# Designing a minibinder against a Dorea M24 family metallopeptidase

The target is an M24 family metallopeptidase from Dorea, possibly a single domain of it.

Target sequence: MGGEKYGLNISMTRMVYFVPVPEEIKGRMQKTQKIFAAMQNLMKDGMSYQAYFRKVQELYAKEGCPEEWKMHHQGGPTGYGCREFTVTPETKGVIKKNQAYAWNPTIAGTKCEETTFLTDKGVGIFTRTKAWPCTVIETEYGSCSVADILYIKNE

Starting binder: MTLRRRSDPGEIEVRFRAFTPDEKYPGMPYAVEVSFYARDLEAVARPLDPVERAMFRFAERLRRAR

Folding the sequences together gives this model.
């Protein structure tokens, strides 16, 4: 029984480097951030997970990475207790307002993850913090402020 | 870092994980994953300031362990 866990499960990921971030990784992170930003703006109440996942696959292909969605799950709804499921091409069900989601697109070496909600007023990112570096990403579906890589000089 | 689960409804479980990317980039970048529980949507903001401070402390520990 999952009674040991109380409350809504909130997930987030932050990327950290202790050397200057290689240009290849910066480029991959920009692509991952674009996919993440588009994923937030694409969510609609009632949209099937299968339709949503097809859009995600298109996003990866647009970034020149048509196979990368296979290398990691893309996330899915998160809820109370320990249970959550990840969305796949076969996942039944629909995106719902007032349901928490933790989408986590990944391109090798980079990852973006926040807990977000689709509300009556649009998508809210509820794990935004104050000090972590962020950048605004513009996509054809809208813009989104996303967490960026933190570089901590290794002394 | 592994945190034990809590059975008290008033307690917040915070989990930190760090891993390097796949075999292509072993040992260099870290993804710091954080999870915690909030009572409801409106309560998400309460733990974020201390969680962010903990994220920076956790990242510093990773730096020193290298």
């Amino acid at each position: 029984m999952g009674g040991e866990k109380y409350g809504l499960n909130i997930s987030m990921t932050r990327m950290v480097y202790f050397v200057p971030v290689p240009e290849e990784i910066k480029g991959r992170m920009q692509k991952t951030q674009k996919i993440f930003a588009a994923m937030q703006n694409l969510m609609k109440d009632g949209m099937s997970y299968q339709a949503y996942f097809r859009k995600v696959q298109e996003l990866y292909a647009k970034e020149g990475c048509p196979e990368e969605w296979k290398m990691h799950h893309q996330g899915g709804p998160t809820g109370y207790g320990c249970r959550e499921f990840t969305v796949t091409p076969e996942t039944k069900g629909v995106i719902k307002k007032n349901q928490a989601y933790a989408w986590n697109p990944t391109i090798a070496g980079t990852k973006c993850e926040e807990t977000t909600f689709l509300t009556d007023k649009g998508v809210g990112i509820f794990t935004r913090t104050k000090a972590w570096p962020c950048t605004v990403i513009e996509t054809e579906y809208g813009s989104c402020s996303v967490a960026d890589i933190l570089y901590i000089k290794n002394e | 870092m592994t945190l034990r689960r809590r059975s008290d409804p008033g307690e917040i479980e915070v989990r930190f994980r760090a891993f390097t990317p796949d075999e292509k980039y072993p040992g260099m970048p870290y993804a710091v994953e954080v999870s915690f529980y909030a009572r409801d949507l409106e309560a998400v903001a309460r733990p974020l300031d201390p969680v962010e401070r903990a994220m920076f402390r956790f990242a510093e520990r990773l730096r020193r362990a290298r």

All structures and outcomes here are computed, with binding judged from predicted complexes rather than measured.

## 1. Leu41, Leu48 and Glu52

The binder's helix takes aspartate in place of Leu41, valine in place of Leu48 and asparagine in place of Glu52. The leucines pack against target Leu8, Phe117, Thr127 and Thr129, while Glu52 hydrogen-bonds to the target's 129–132 loop.

The predicted effect on binding, judged against the starting design, is a reduction, and the mutant is dropped. No reliable complex emerges. Putting charge against a hydrophobic patch or shortening the loop contacts could be responsible.

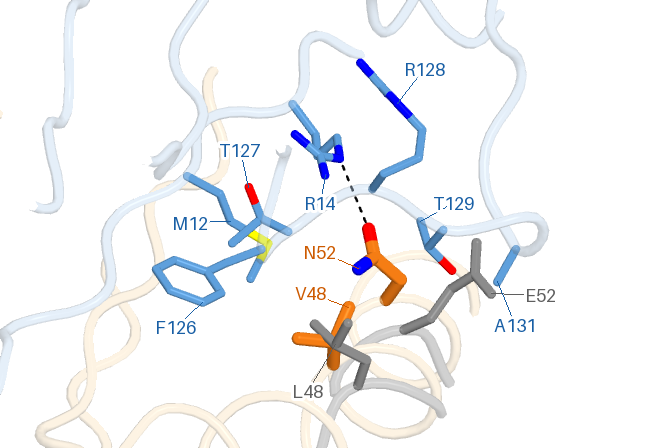
Glu52Asn and Leu48Val near target Thr127, Thr129 and Ala131, with old side chains gray, new ones orange and target residues blue. Only one of the repeated predictions is pictured each time, with dashes for its possible hydrogen bonds; the text goes by what most predictions agree on, which may be fewer bonds.

## 2. Met55

Leucine goes in place of the binder's helical Met55, which touches target Met12, Arg14 and Trp132.

Note on Leu55: predicted binding goes up, making this the working design. Leucine retains target Arg14 and Trp132 but loses Met12. Being less flexible, it may cost less to fix in position.

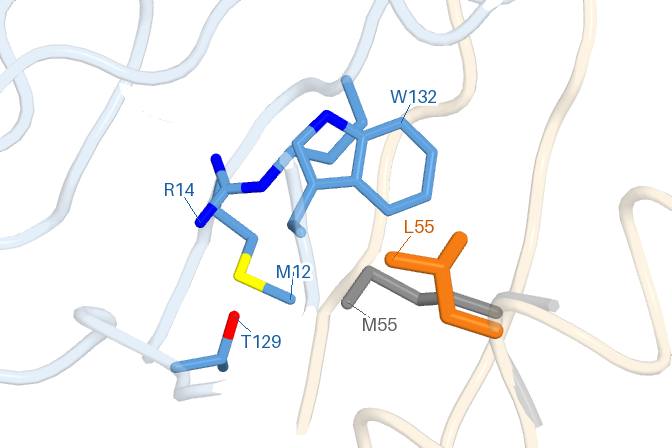
Met55Leu beside target Met12, Arg14 and Trp132.

## 3. Met28 and Tyr37

The binder receives aspartate in place of loop residue Met28, which contacts target Val19, and arginine in place of strand residue Tyr37, which contacts target Tyr6, Gly7 and Asn9.

Predicted binding with this pair improves, and both carry forward. Asp28 only grazes the target, while Arg37 hydrogen-bonds to the backbone of target Gly7. That bond may help, but neither mutation is tested alone.

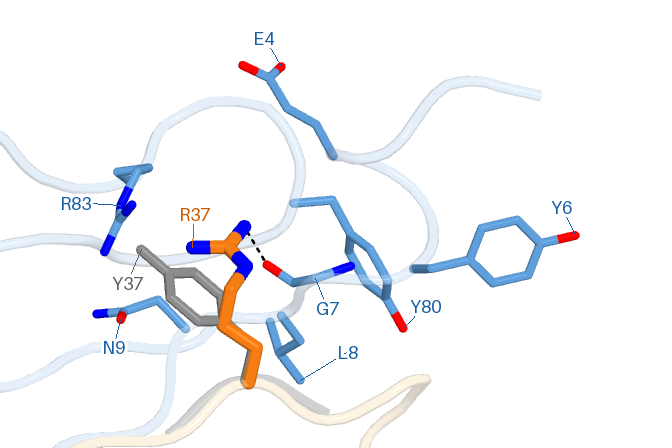
Tyr37Arg beside target Tyr6, Gly7 and Asn9.

## 4. Arg63

Glutamate goes in place of Arg63, which lies late in the binder's helix, touching target Phe18 and hydrogen-bonding to target Asn154.

The predicted effect on binding, judged against the working design, is a large reduction, so Arg63 stays. The mutant has no dependable placement, and the contacts leave it unclear why.

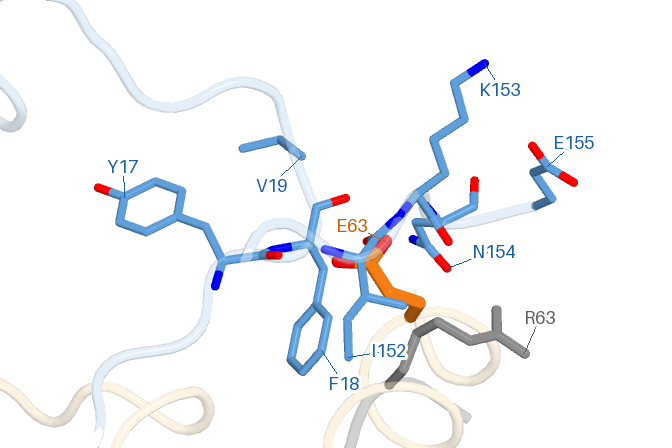
Arg63Glu, overlaid on the earlier pose, near target Phe18 and Asn154.

## 5. Tyr30 and Ala59

This mutant has phenylalanine in place of Tyr30 and valine in place of Ala59. The tyrosine pairs its backbone with target Val16 and leans on target Phe18; the helical alanine hardly reaches either.

Note on the pair: predicted binding goes down, and neither is kept. Phe30 preserves the contacts, and Val59 now presses against target Val16, Phe18 and Trp132. The missing hydroxyl might matter, but the cause is unresolved.

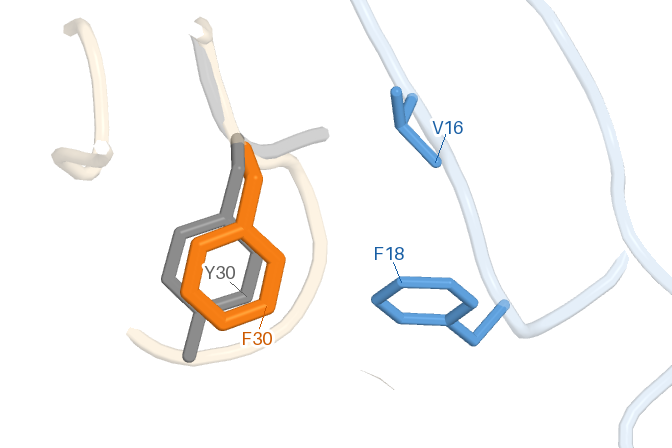
Tyr30Phe beside target Val16 and Phe18.

## 6. Val34 and Arg63

The binder takes leucine in place of Val34, which pairs and packs with target Met12, and lysine in place of Arg63, the partner of target Phe18 and Asn154.

Predicted binding with these mutations worsens sharply, and both are discarded. No credible complex forms. Leucine favors strands less than valine does, though lysine could equally be responsible.

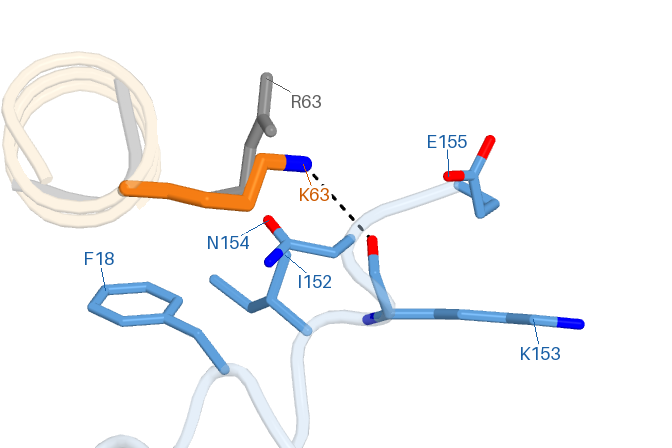
Arg63Lys near target Phe18 and Asn154.

## 7. Ala31

Isoleucine goes in place of Ala31, a binder strand residue that brushes target Thr13, Arg14 and Met15.

The predicted effect on binding is a reduction, so the working design stands. Isoleucine makes only glancing contact, while binder Asp22 loses its salt bridge to target Arg28. In this setting, the bulk may disturb the neighboring loop without adding packing.

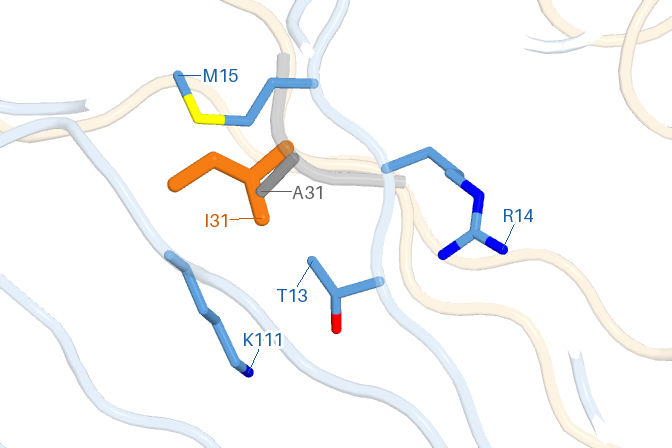
Ala31Ile near target Thr13, Met15 and Lys111.

## 8. Asp28, Ala38 and Glu52

The mutant carries serine in place of Asp28, lysine in place of Ala38 and alanine in place of Glu52. Asp28 scarcely meets the target, Ala38 pairs with target Leu8, and Glu52 bonds to the backbone of target residues 130–132.

Note on the trio: predicted binding goes far down, and none is kept. The model finds no trustworthy arrangement. Alanine cannot make glutamate's side-chain hydrogen bonds, one plausible cause.

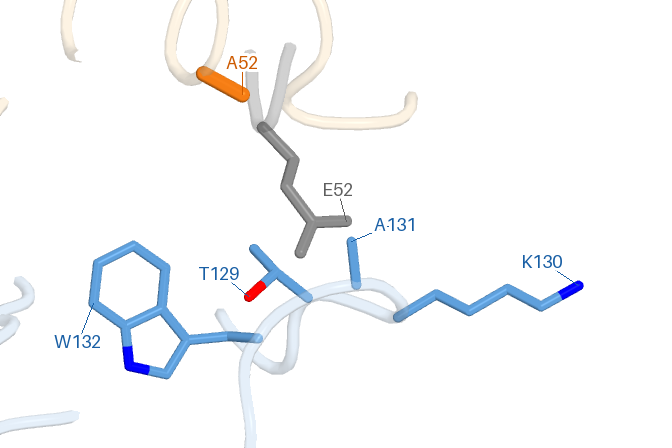
Glu52Ala beside target Lys130, Ala131 and Trp132.

## 9. Ala38 and Asp49

The binder gets tyrosine in place of Ala38, paired with target Leu8, and glutamine in place of helical Asp49, salt-bridged to target Lys130.

Predicted binding with the pair worsens greatly, and it is dropped. Tyr38 reaches target Ile10 and Phe126, but binder Leu41 loses target Phe117 and Phe126, and the salt bridge disappears. The ring may displace useful packing.

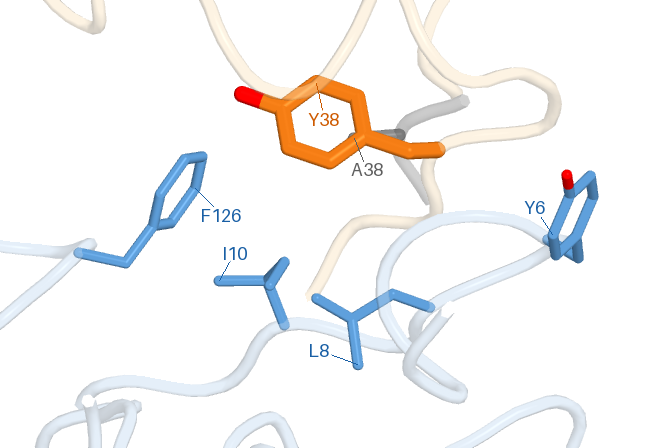
Ala38Tyr near target Leu8, Ile10 and Phe126.

## 10. Pro29 and Arg63

This mutant combines glycine in place of Pro29, a strand residue resting on target Tyr17, with glutamate in place of Arg63, which contacts target Phe18 and Asn154.

The predicted effect on binding is an improvement, and this becomes the working design. Glu63 keeps both partners. Gly29 makes little contact, but binder Asp28 gains a backbone hydrogen bond to target Phe18. Since Glu63 alone fared badly, glycine probably makes the difference, perhaps by letting strand pairing extend.

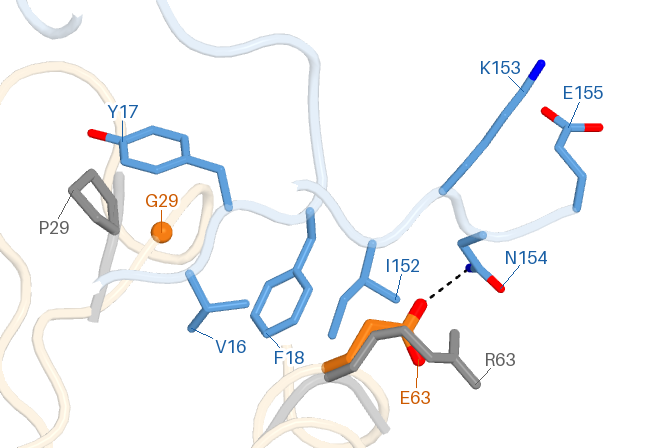
Arg63Glu and Pro29Gly near target Tyr17, Phe18 and Asn154.

## 11. Ala38 and Phe56

The binder takes arginine in place of Ala38, paired with target Leu8, and methionine in place of helical Phe56, nestled against target Ala131, Trp132 and Leu150.

Note on these mutations: predicted binding drops steeply, and both are set aside. No convincing complex results. Crowding at 38 or losing the aromatic ring could explain it.

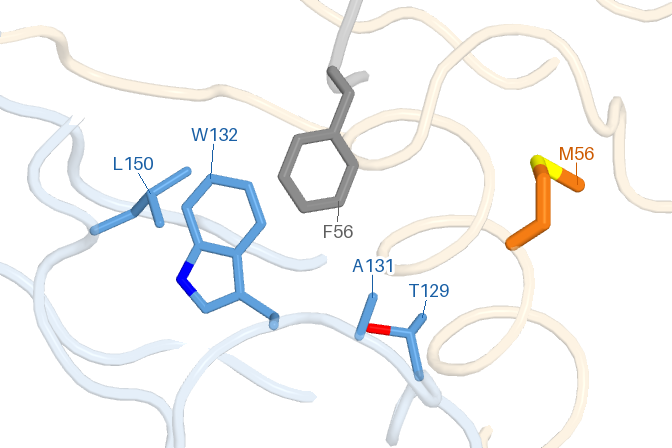
Phe56Met, overlaid on the earlier pose, near target Trp132 and Leu150.

## 12. Tyr30 and Arg37

The binder's strand receives glycine in place of Tyr30, which covers target Phe18, and histidine in place of Arg37, hydrogen-bonded to target Tyr6 and Asn9.

Predicted binding with the pair worsens markedly, so the working design stays. The mutant's placement is uncertain. A second consecutive glycine may loosen the strand, and histidine has less reach than arginine.

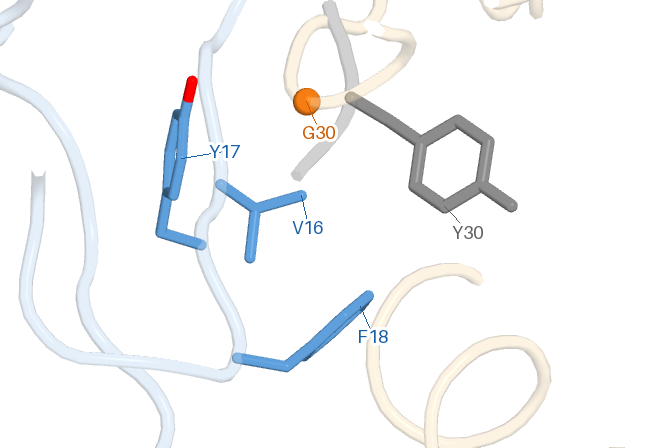
Tyr30Gly, overlaid on the earlier pose, near target Val16 and Phe18.

## 13. Lys24, Tyr30 and Glu52

This mutant has histidine in place of Lys24, methionine in place of Tyr30 and tryptophan in place of Glu52. The originals respectively engage target Glu24 through a salt bridge, target Phe18 and the target's 129–132 loop.

The predicted effect on binding is a large reduction, and none carries forward. No reliable complex appears. Tryptophan cannot mimic a carboxylate's bonding, though all three changes are suspects.

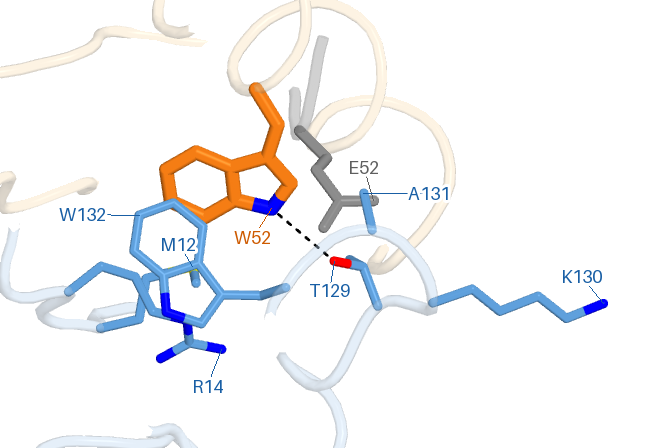
Glu52Trp beside target Thr129, Ala131 and Trp132.

## 14. Asp22, Arg39 and Arg66

The binder's loops take valine in place of Asp22 and leucine in place of both Arg39 and Arg66. Asp22 salt-bridges to target Arg28, Arg39 skims target Glu4, and Arg66 rests on target Phe18.

Note on the trio: predicted binding falls heavily, and the mutant is dropped. It has no dependable pose. These peripheral sites may prefer polar side chains.

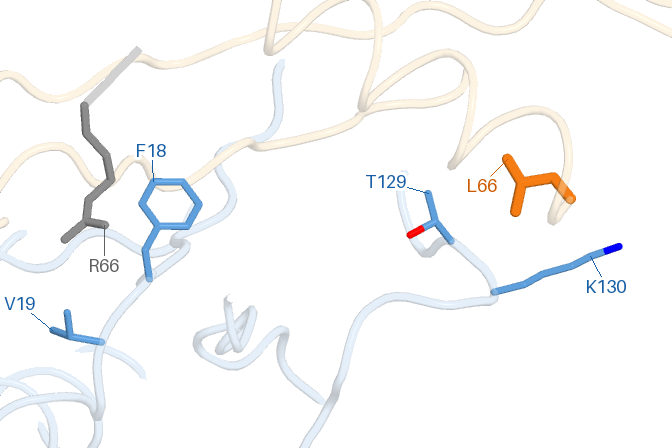
Arg66Leu, overlaid on the earlier pose, near target Phe18 and Val19.

## 15. Ala38, Leu55 and Phe56

The mutant carries isoleucine in place of Ala38, phenylalanine in place of Leu55 and leucine in place of Phe56. Ala38 pairs with target Leu8, and both helix residues touch target Trp132.

Predicted binding with these changes worsens substantially, and none is kept. Phe55 adds target Val16, but Leu56 has no stable contact. Ile38 reaches target Ile10 while binder Val44 loses it. The gains apparently fail to offset the lost packing.

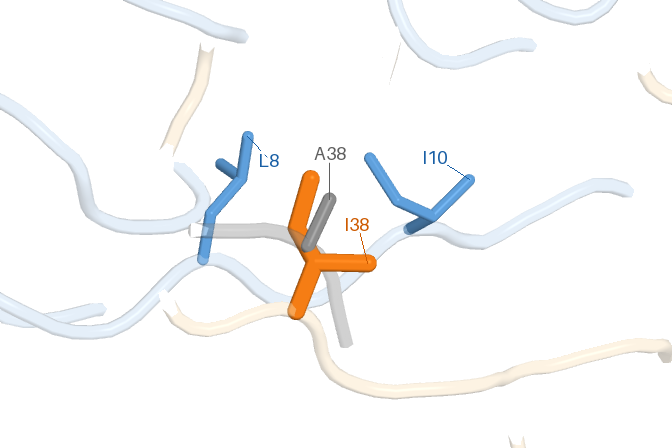
Ala38Ile beside target Leu8 and Ile10.

## 16. Pro21, Ala31 and Val32

The binder takes alanine in place of Pro21 and isoleucine in place of both Ala31 and Val32. The loop proline contacts target Met15, Tyr17 and Gly109, Ala31 makes little contact, and Val32 pairs with target Arg14.

The predicted effect on binding is an improvement, giving a new working design. Ala21 keeps only target Tyr17. Ile31 packs against target Met15 and residues 109–111, and Ile32 adds target Val16. Removing proline may free room for Ile31, unhelpful earlier, but no mutant isolates this.

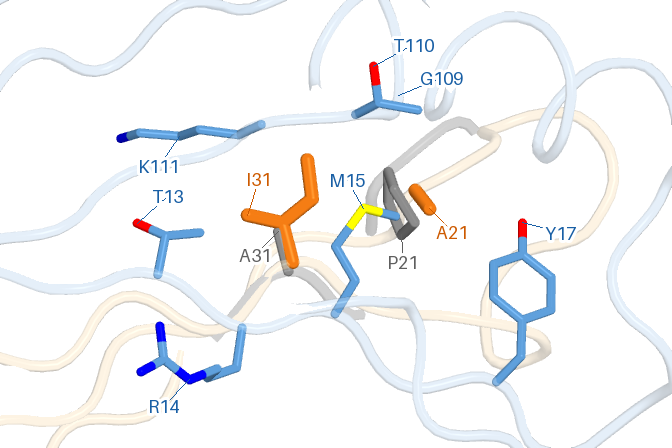
Ala31Ile and Pro21Ala near target Met15, Tyr17 and Gly109.

## 17. Arg6, Tyr25 and Ala59

This mutant has threonine in place of Arg6, arginine in place of Tyr25 and valine in place of Ala59. Neither loop residue holds a target contact, and Ala59 grazes target Val16, Phe18 and Ile152.

Note on the trio: predicted binding stays about put, and the working design is retained. The new loop residues remain unengaged. Val59 meets target Phe18 and Trp132 while binder Ile32 loses target Val16, perhaps an even trade.

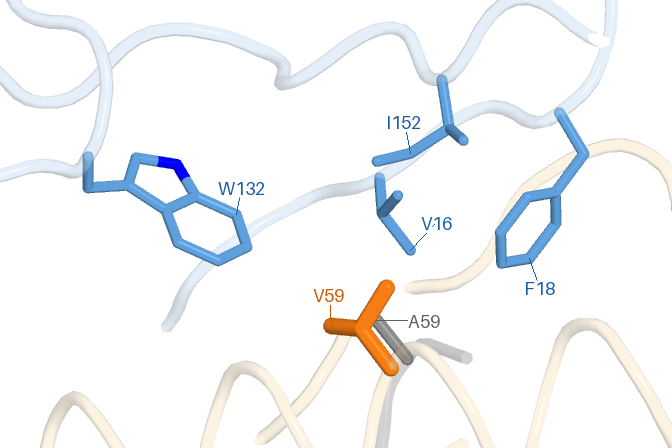
Ala59Val near target Val16, Phe18 and Trp132.

## What the predictions favor

The best design is mutant 16, with a confidently modelled interface and predicted binding far above the start. It carries Ala21, Asp28, Gly29, Ile31, Ile32, Arg37, Leu55 and Glu63.

Final binder: MTLRRRSDPGEIEVRFRAFTADEKYPGDGYIIEVSFRARDLEAVARPLDPVERALFRFAERLERAR

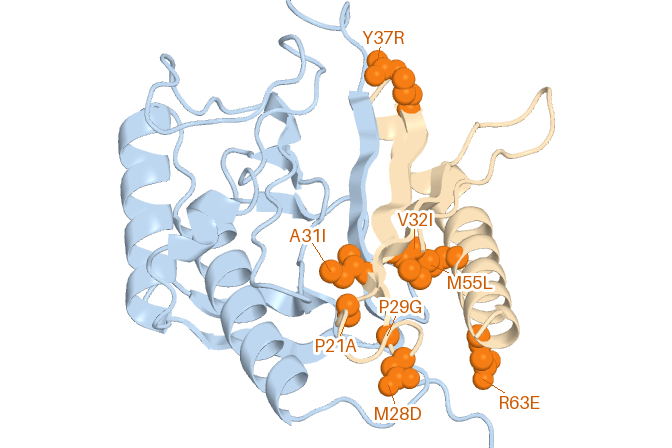
The final complex, with the target pale blue, the binder pale orange and changed side chains as orange spheres.

The predictions favor a binder strand whose even positions from 28 to 38 pair with the target's backbone from Phe18 to Leu8. It suits glycine at 29, tyrosine at 30 against target Phe18, and β-branched residues at 31, 32 and 34, with Ile31 accompanied by Ala21.

On the binder's helix, they favor aliphatic Leu41, Val44 and Leu48 against target Leu8, Ile10, Phe117, Phe126 and Thr127, and Leu55 with aromatic Phe56 against target Trp132. Binder carboxylates supply the polar anchors: Glu52 for the target's 129–132 loop, Asp49 for target Lys130 and Glu33 for target Lys111.

They disfavor enlarging binder Ala38 or replacing Tyr30, Glu52 or Phe56, although these were only tested alongside other mutations. Extra contacts are no guarantee of better predicted binding, and a mutation's value can depend on the rest of the binder, as Ile31 and Glu63 show.